# Swapping residues on an antibody Fv against a bacterial ferredoxin

The target is a 2Fe-2S type ferredoxin from Cytophagales, possibly one domain of a longer protein.

Target sequence: MPKITIKNLNNQEVDLYDPNKSVLQHLGEAYIDWMQACGGKGRCTTCAMVVHNGTQYLNVLTAAEEKFKNLGRLNSNQRLACQCVASGDIVISTPEKYQLPHVNYSDN

The binder is an antibody Fv, with residues numbered sequentially along each chain, VH and VL.

Starting design: VH: QVQLKESGPGLVAPSQSLSITCTVSGLSLTKINVNWVRQPPGKGLEWLGMIFRNGKKAYNSTLKSRLSISKDNSKSQIFLKMNSLQTIDDARYYCVRGENVNFQLAYWGQGTLVTVSA VL: QAVVTQESALTTSPGETVTLTCRSSTGAIEETHLMNWVQEKPDHLFTGLIGATESRIPGVPARFSGSLIGDKAALTITGAQTEDEAIYFCALGDKNVHVFGGGTKLTVL

A model of the two together, with the target as the first chain:
């Protein structure tokens, strides 16, 4: 079973058990607090994730992601978790800009 | 079906402490964040504080010295304690839940009226 | 602490589009503020409408939408109905702290 590893949450693992659900949906169902100001609709960048490993297992950039990349709001090492479906193991981090005060992030 | 119900003392003497209990049915407290909000008679809303599903807390800075929020997951109860009540603390007090940091003020209890009287 | 300002009152008619706004004293409202909108109807009936700035709470009618317009948060009612007569509060979320606006009384005539 493919897994998400969240580097800056002490390498916490989340199972990718449903190939039809987004990365963001898997995080939410595992009770991982992740910002999503537009409700996961691809209209904002607050669900961004830094992808450290496993980019080849993600779908191609969506139109929403291309838009934000062209606007300079999505970095080359970032994807929108709401726009991504993963077919294999990925390693991600919460970007510092979107970190939440009640969450204990690690230095990894 | 998820429900929130506040239970409080009704009347409180000045300078005494307030204790209100929010009882949640239909959902585990380990899955939700709960906020406390009050509305003085004929006035707007004031956010008092919250407790996250992981037990961390946040408080309205102007009231923080008088507030304590806690919970008991096994009893499905969240507690609000406020010390040193004055007549300005007259209000209807609400517990309000969300599912995560993105949806904090979604579902409201019916509220409980607290009157501070001499 | 921020002061959050809303129109004190607005009047509209059934079928009209009306926009309520919410402004912060500390600067422009951004997506990371995760704005909430709440409706108060008579007998202290509170209902969440919008969370995360633009996301409708399940069961909320599609005529309600949230957005950012310039420096402000906005609640738009497209095709207002008489039952939408209510007081509307916005809540600014900033790093787990919430501050309510003063509320807007919407009259639908």

Every structure and every binding outcome described here comes from a prediction model; none has been measured in the laboratory.

## 1. VL S55N

Ser55 sits in CDR-L2, where its side chain hydrogen-bonds to the backbone of the target's Cys38 and Gly39. The swap to asparagine keeps the position polar but makes it larger.

The calculation sees practically no difference, so the working design stays as it was. Asn55 only grazes the target's Gly39 and Lys41. Losing the serine's hydrogen bonds appears to cost little here, though the contacts don't show what makes up for them.

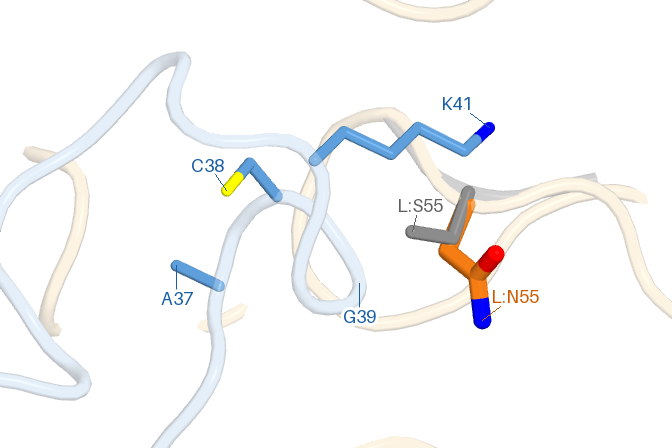
VL S55N beside the target's Ala37, Cys38, Gly39 and Lys41, with the old side chain in gray, the new one in orange and the target's residues in blue. Only one of the repeated predictions is pictured each time, with dashes for its possible hydrogen bonds; the description keeps to bonds found in a majority of the models.

## 2. VL E31L with VL N96D

Glu31, in CDR-L1, rests on the target's Cys44 and forms a salt bridge with its Arg73. Asn96, in CDR-L3, lies against Pro101 and hydrogen-bonds to His102. One swap removes a charge and the other adds one.

This double mutant is favored by the calculation and becomes the working design. Leu31 keeps Cys44 but loses the salt bridge. Asp96 now touches both Pro101 and His102, and hydrogen-bonds to the side chain and backbone of His102. VL Glu54 drops its contact with Cys38. The acid's fuller engagement of His102 may help, but the pair was tested together, so neither swap can claim the gain.

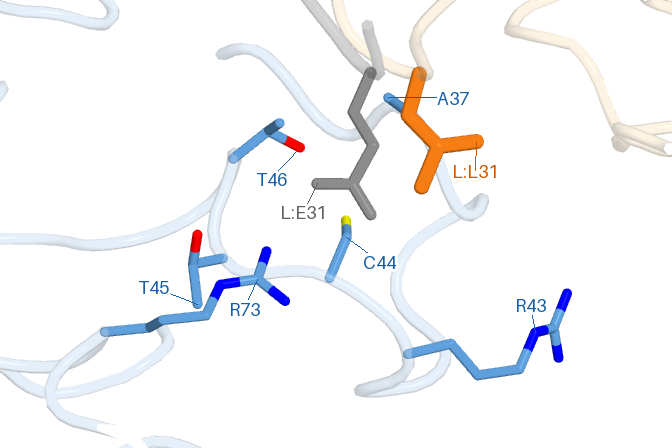
VL E31L near the target's Ala37, Arg43, Cys44, Thr45, Thr46 and Arg73.

## 3. VH K31R, VH G55D and VL D96G

VH Lys31, in CDR-H1, rests on the target's Tyr31 and hydrogen-bonds to it. VH Gly55, in CDR-H2, has no steady contact. VL Asp96 holds Pro101 and His102 as described above, and glycine would take away its side chain.

The triple mutant is less likely to bind, by the model, and is dropped. Arg31 reproduces the lysine's contacts and Asp55 still reaches nothing. Gly96 merely brushes Pro101, and its neighbor VL Lys95 lets go of that proline, while VL Ser55 gains a hydrogen bond to the backbone of Gly39. The lost acid is a plausible cause, but three swaps arrived at once.

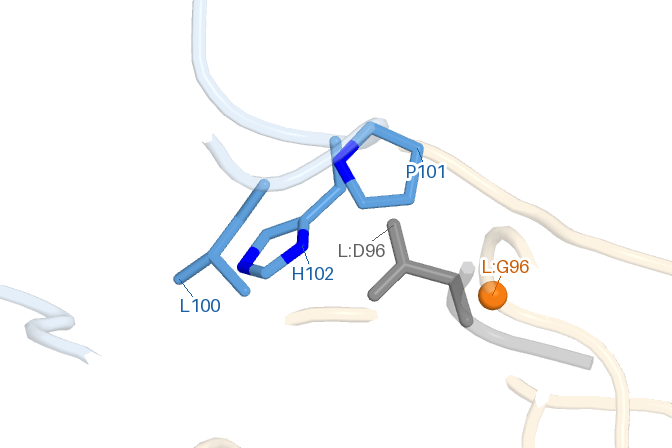
VL D96G facing the target's Leu100, Pro101 and His102.

## 4. VH K31R

Here the CDR-H1 swap is made alone. Lys31 lies against the target's Tyr31 and hydrogen-bonds to it; arginine is also positively charged, but bulkier.

Predicted affinity is essentially unchanged, and the working design keeps its lysine. Arg31 still rests on Tyr31 but no longer forms the hydrogen bond. Keeping a long, positively charged side chain against the tyrosine seems to be enough.

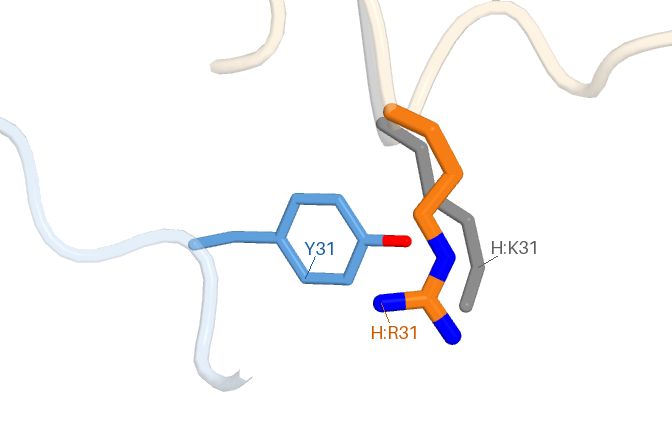
VH K31R against the target's Tyr31.

## 5. VH L105F

Leu105 is in CDR-H3 but makes no steady contact with the target. The swap exchanges one hydrophobic side chain for a larger, aromatic one.

The mutant is expected to enhance affinity, and Phe105 joins the working design. The new residue doesn't touch the target either, so the contacts don't explain the improvement. An indirect effect within the binder is possible, but nothing here demonstrates it.

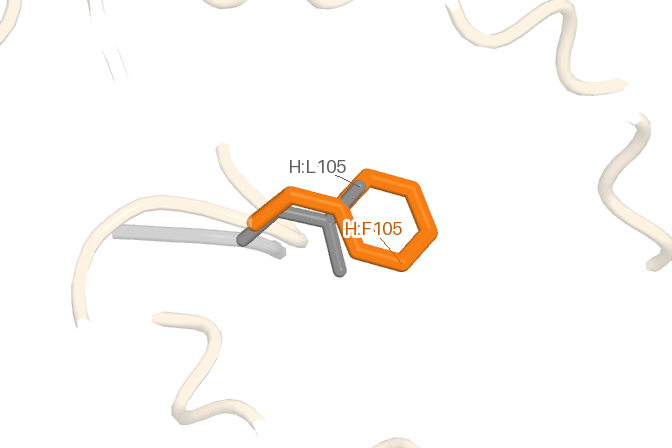
VH L105F, with no target residue close enough to be drawn.

## 6. VH R53Y

Arg53, in CDR-H2, does several jobs: it lies against the target's Tyr31, hydrogen-bonds to that residue's backbone and forms a salt bridge with Asp33. Tyrosine can still hydrogen-bond, but it carries no positive charge.

The swap is disfavored by the calculation, and Arg53 stays. Tyr53 hydrogen-bonds to Asp33 and touches Asp33 and His102, but leaves Tyr31. Elsewhere, the backbone of VH Val101 gains a hydrogen bond to Asp33, and VL Leu34 settles on Met35. These additions don't compensate, probably because a neutral side chain cannot replace the charge pairing with Asp33.

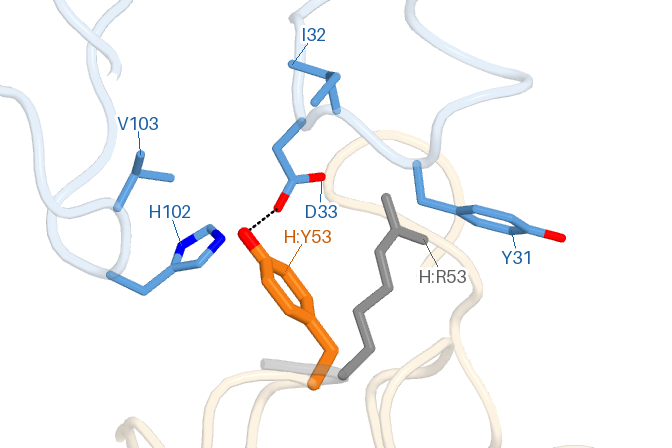
VH R53Y among the target's Tyr31, Ile32, Asp33, His102 and Val103.

## 7. VH F52I

Phe52, also in CDR-H2, rests its aromatic ring on the target's His102. Isoleucine is hydrophobic too, but has no ring.

The model expects a large drop in affinity, and the working design keeps Phe52. It also finds no dependable placement for the mutant, so there are no new contacts to interpret. The likeliest reason is the loss of the aromatic surface against His102.

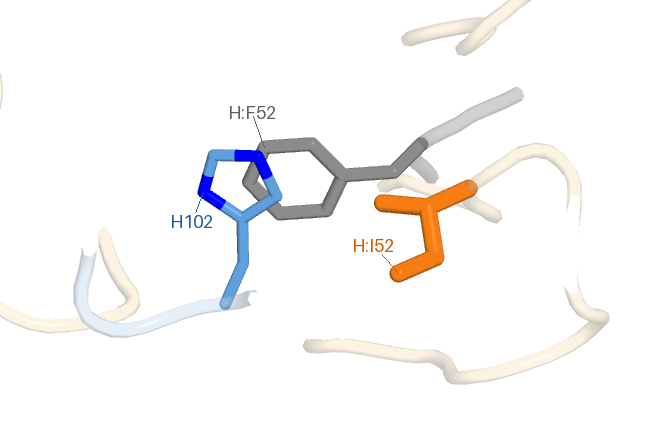
VH F52I at the target's His102.

## 8. VL L31E

This swap puts glutamate back in CDR-L1. In the working design, Leu31 rests on the target's Ala37 and Cys44.

The mutant is more likely to bind, by the model, and is carried forward. Glu31 keeps both contacts and regains the salt bridge with Arg73; VL Leu34 also comes to rest on Met35. An acid opposite a basic residue is a sensible explanation. It also suggests that the leucine was not what helped the earlier double mutant.

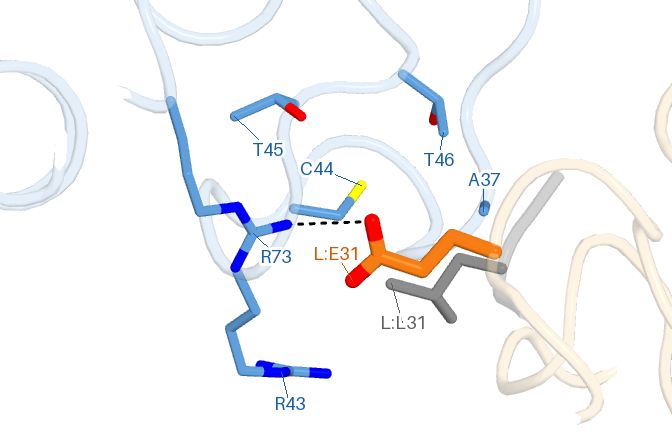
VL L31E near the target's Ala37, Arg43, Cys44, Thr45, Thr46 and Arg73.

## 9. VH F52M with VL T32S

Phe52 covers the target's His102. VL Thr32, in CDR-L1, lies against Met35 and Tyr98. Methionine is flexible and hydrophobic but not aromatic; serine is a slightly smaller relative of threonine.

Together the swaps are strongly disfavored by the calculation, and neither is kept. The model again offers no reliable arrangement of the complex. Losing the ring at position 52 would fit this result, but the contribution of T32S remains unknown.

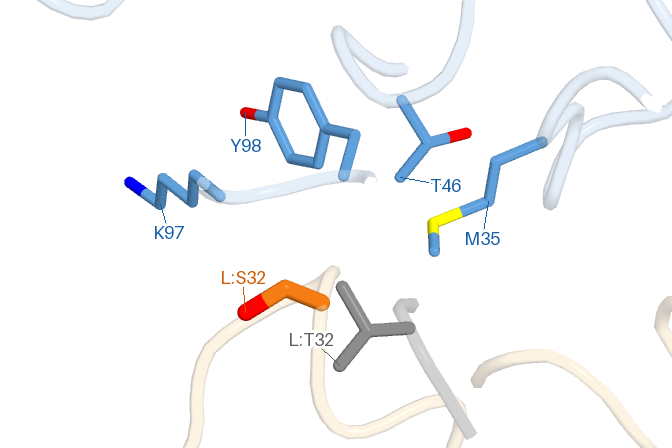
VL T32S near the target's Met35, Thr46, Lys97 and Tyr98.

## 10. VH N54T with VL D96L

Both residues serve His102. VH Asn54, in CDR-H2, hydrogen-bonds to its backbone, while VL Asp96 touches Pro101 and His102 and hydrogen-bonds to the histidine's side chain and backbone.

Predicted binding falls sharply, and the working design is unchanged. Thr54 makes no steady contact. Leu96 rests on Leu100, Pro101 and His102 but forms no hydrogen bonds, and a new one from VH Lys56 to the backbone of His102 doesn't rescue the mutant. Lost polar links to His102 are the probable problem, though the two swaps cannot be separated here.

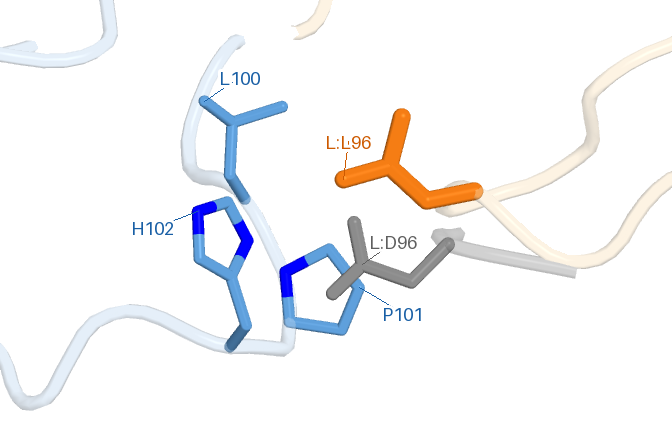
VL D96L over the target's Leu100, Pro101 and His102.

## 11. VH F103R, VL S55N and VL K95Q

VH Phe103, in CDR-H3, has no steady contact. VL Ser55 hydrogen-bonds to the backbone of the target's Gly39, and VL Lys95, in CDR-L3, lies against Pro101.

This triple mutant is expected to enhance affinity, and all three swaps enter the working design. Asn55 hydrogen-bonds to the backbone of Gln36, Ala37 and Gly39. Gln95 stays on Pro101, Arg103 still touches nothing, and VL Leu34 leaves Ala37. Asparagine's wider polar reach is the most visible change, but S55N alone made no difference in the starting design, so the credit stays undivided.

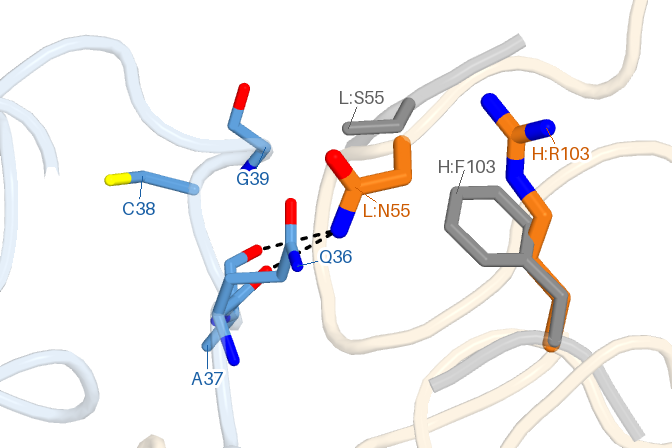
VL S55N and VH F103R, with the target's Gln36, Ala37, Cys38 and Gly39.

## 12. VH F52L

Phe52 still rests on the target's His102. Leucine offers a compact hydrophobic side chain in its place.

The mutant is far less likely to bind, by the model, so phenylalanine remains. No trustworthy pose emerges. As with isoleucine, greasiness without an aromatic ring seems insufficient.

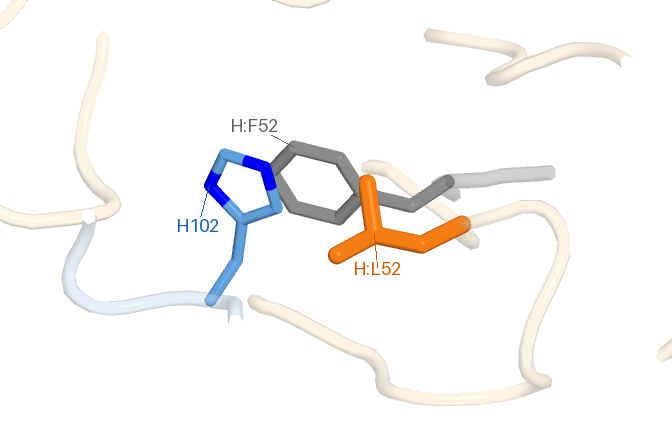
VH F52L at the target's His102.

## 13. VL A52G with VL D96G

Ala52, in CDR-L2, rests on the target's Ala37. Asp96 now touches Leu100, Pro101 and His102, with hydrogen bonds to the side chain and backbone of His102. Both swaps trim the residue to glycine.

The double mutant is expected to reduce affinity and is set aside. Gly52 and Gly96 retain only faint contacts with Ala37 and Pro101, and VL Gln95 leaves Pro101. Several contacts appear elsewhere: VH Lys56 hydrogen-bonds to the backbone of His102, VL Leu34 meets Ala37, and the backbones of VL Glu54 and Ala37 pair. Losing the acid at 96 probably matters, but A52G may contribute.

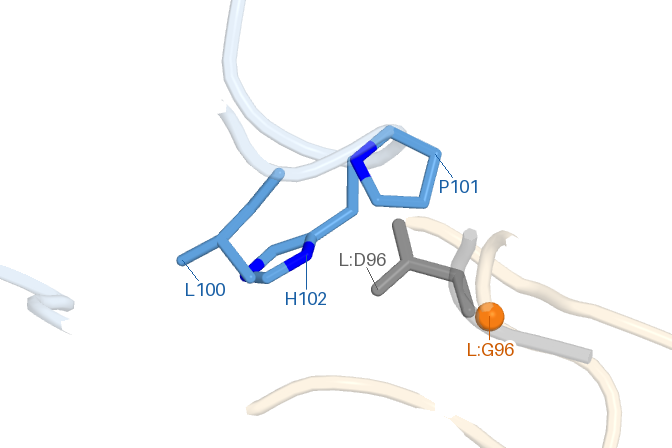
VL D96G facing the target's Leu100, Pro101 and His102.

## 14. VH K31W, VH N54L and VL Q95V

Lys31 rests on the target's Tyr31, Asn54 hydrogen-bonds to the backbone of His102, and Gln95 lies against Pro101. All three polar residues become hydrophobic.

The calculation disfavors this combination heavily, and the working design stands. With no settled pose, the contacts cannot show which swap does the damage. A general loss of polarity is a reasonable suspicion, no more.

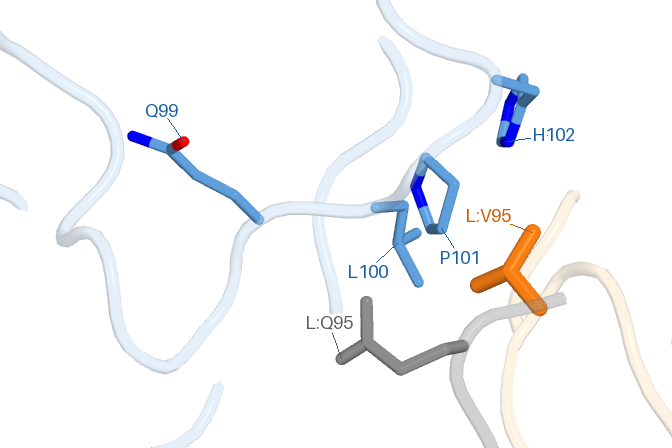
VL Q95V laid onto the earlier design's pose, near the target's Gln99, Leu100, Pro101 and His102.

## 15. VL D96L

This swap tests leucine at position 96 by itself. Asp96 touches Leu100, Pro101 and His102 and hydrogen-bonds to the histidine's side chain and backbone.

Affinity is expected to drop greatly, and Asp96 is retained. Leu96 touches only Pro101. VL Leu34 gains Ala37 while VL Glu31 loses it. A nonpolar side chain cannot supply the aspartate's hydrogen bonds to His102, which probably accounts for much of the loss.

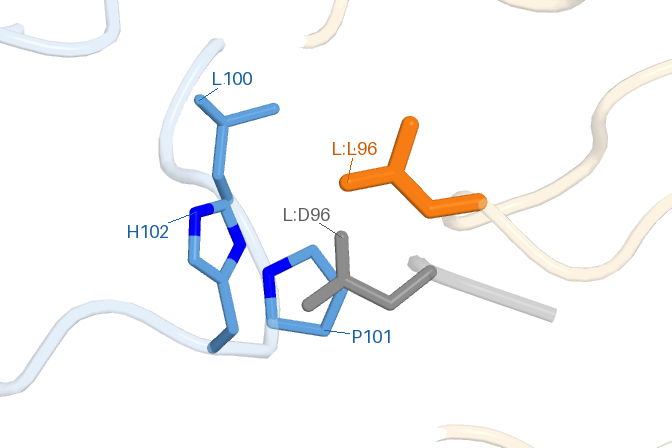
VL D96L beside the target's Leu100, Pro101 and His102.

## 16. VH K56Q with VH V101R

Lys56, in CDR-H2, rests on the target's His102 and hydrogen-bonds to Asn104. Val101, in CDR-H3, lies against Asp33 and Leu100. One swap removes a positive charge; the other introduces one on a much larger side chain.

The model predicts far weaker binding, and neither swap is adopted. It gives no firm pose, so the failure cannot be assigned to either position. Arginine's bulk in place of a small valine is one possible cause.

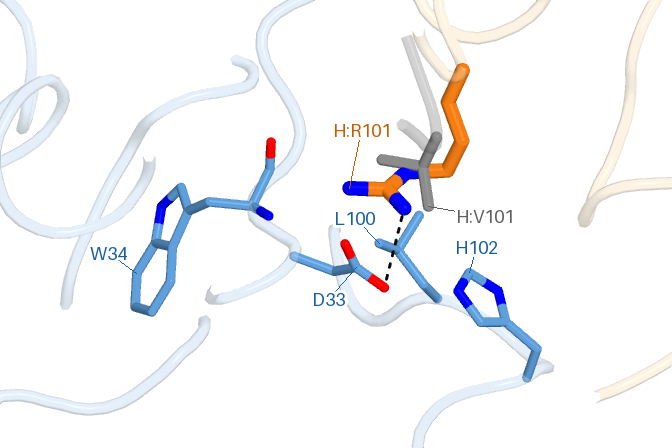
VH V101R near the target's Asp33, Trp34, Leu100 and His102.

## 17. VH F52R with VH N102Y

Phe52 rests on the target's His102. Asn102, in CDR-H3, hydrogen-bonds to the backbone of Trp34 and Gln36 and touches Met35 and Gln36. The swaps bring in a charged side chain and a bulky aromatic one.

The pair is strongly disfavored by the calculation, leaving the working design intact. No convincing pose is found. Arginine lacks phenylalanine's ring, which fits the other results at position 52, but the effect of N102Y cannot be isolated.

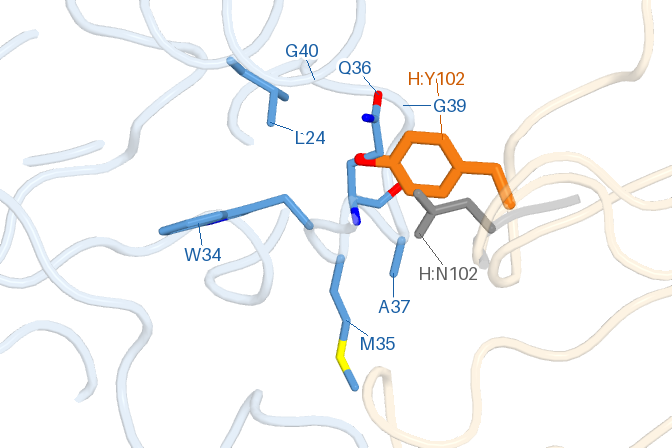
VH N102Y laid onto the earlier design's pose, near the target's Leu24, Trp34, Met35, Gln36, Ala37, Gly39 and Gly40.

## The best design and what this target wants

The best design is the triple mutant from trial 11. Compared with the start, it carries VH F103R and L105F, and VL S55N, K95Q and N96D. Its predicted advantage over the start is large.

Final design: VH: QVQLKESGPGLVAPSQSLSITCTVSGLSLTKINVNWVRQPPGKGLEWLGMIFRNGKKAYNSTLKSRLSISKDNSKSQIFLKMNSLQTIDDARYYCVRGENVNRQFAYWGQGTLVTVSA VL: QAVVTQESALTTSPGETVTLTCRSSTGAIEETHLMNWVQEKPDHLFTGLIGATENRIPGVPARFSGSLIGDKAALTITGAQTEDEAIYFCALGDQDVHVFGGGTKLTVL

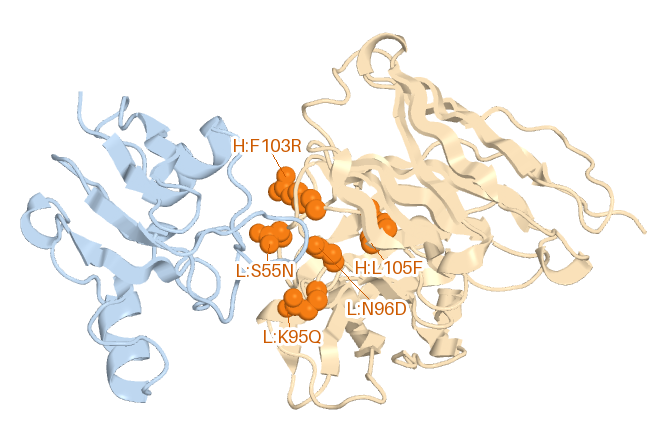
The whole final complex, with the target in pale blue, the binder in pale orange and the side chains that differ from the start as orange spheres.

The predictions favor an aromatic residue at VH 52, against the target's His102. Isoleucine and leucine each fail badly alone, and methionine and arginine fail in company.

At VL 96, they favor a hydrogen-bonding acid facing His102. Leucine alone is costly; glycine also does worse, though only in combinations.

Charge should match the target. VH Arg53 pairs with Asp33, and neutral tyrosine is a poorer substitute. VL Glu31 pairs with Arg73 and outperforms leucine. At VH 31, beside Tyr31, lysine and arginine look interchangeable; tryptophan appears only in a failed combination.

Other advice is more tentative. Asparagine at VL 55 can reach the backbone around Gln36 to Gly39, but its benefit appears only alongside other swaps. VH Asn54, Lys56, Val101 and Asn102 all make contacts worth preserving, yet their replacements were never tested alone. Phenylalanine at VH 105 is favored without touching the target, a reminder that contacts don't explain everything.

Above all, avoid trading the ring at VH 52 or the acid at VL 96 for a plain hydrophobic side chain.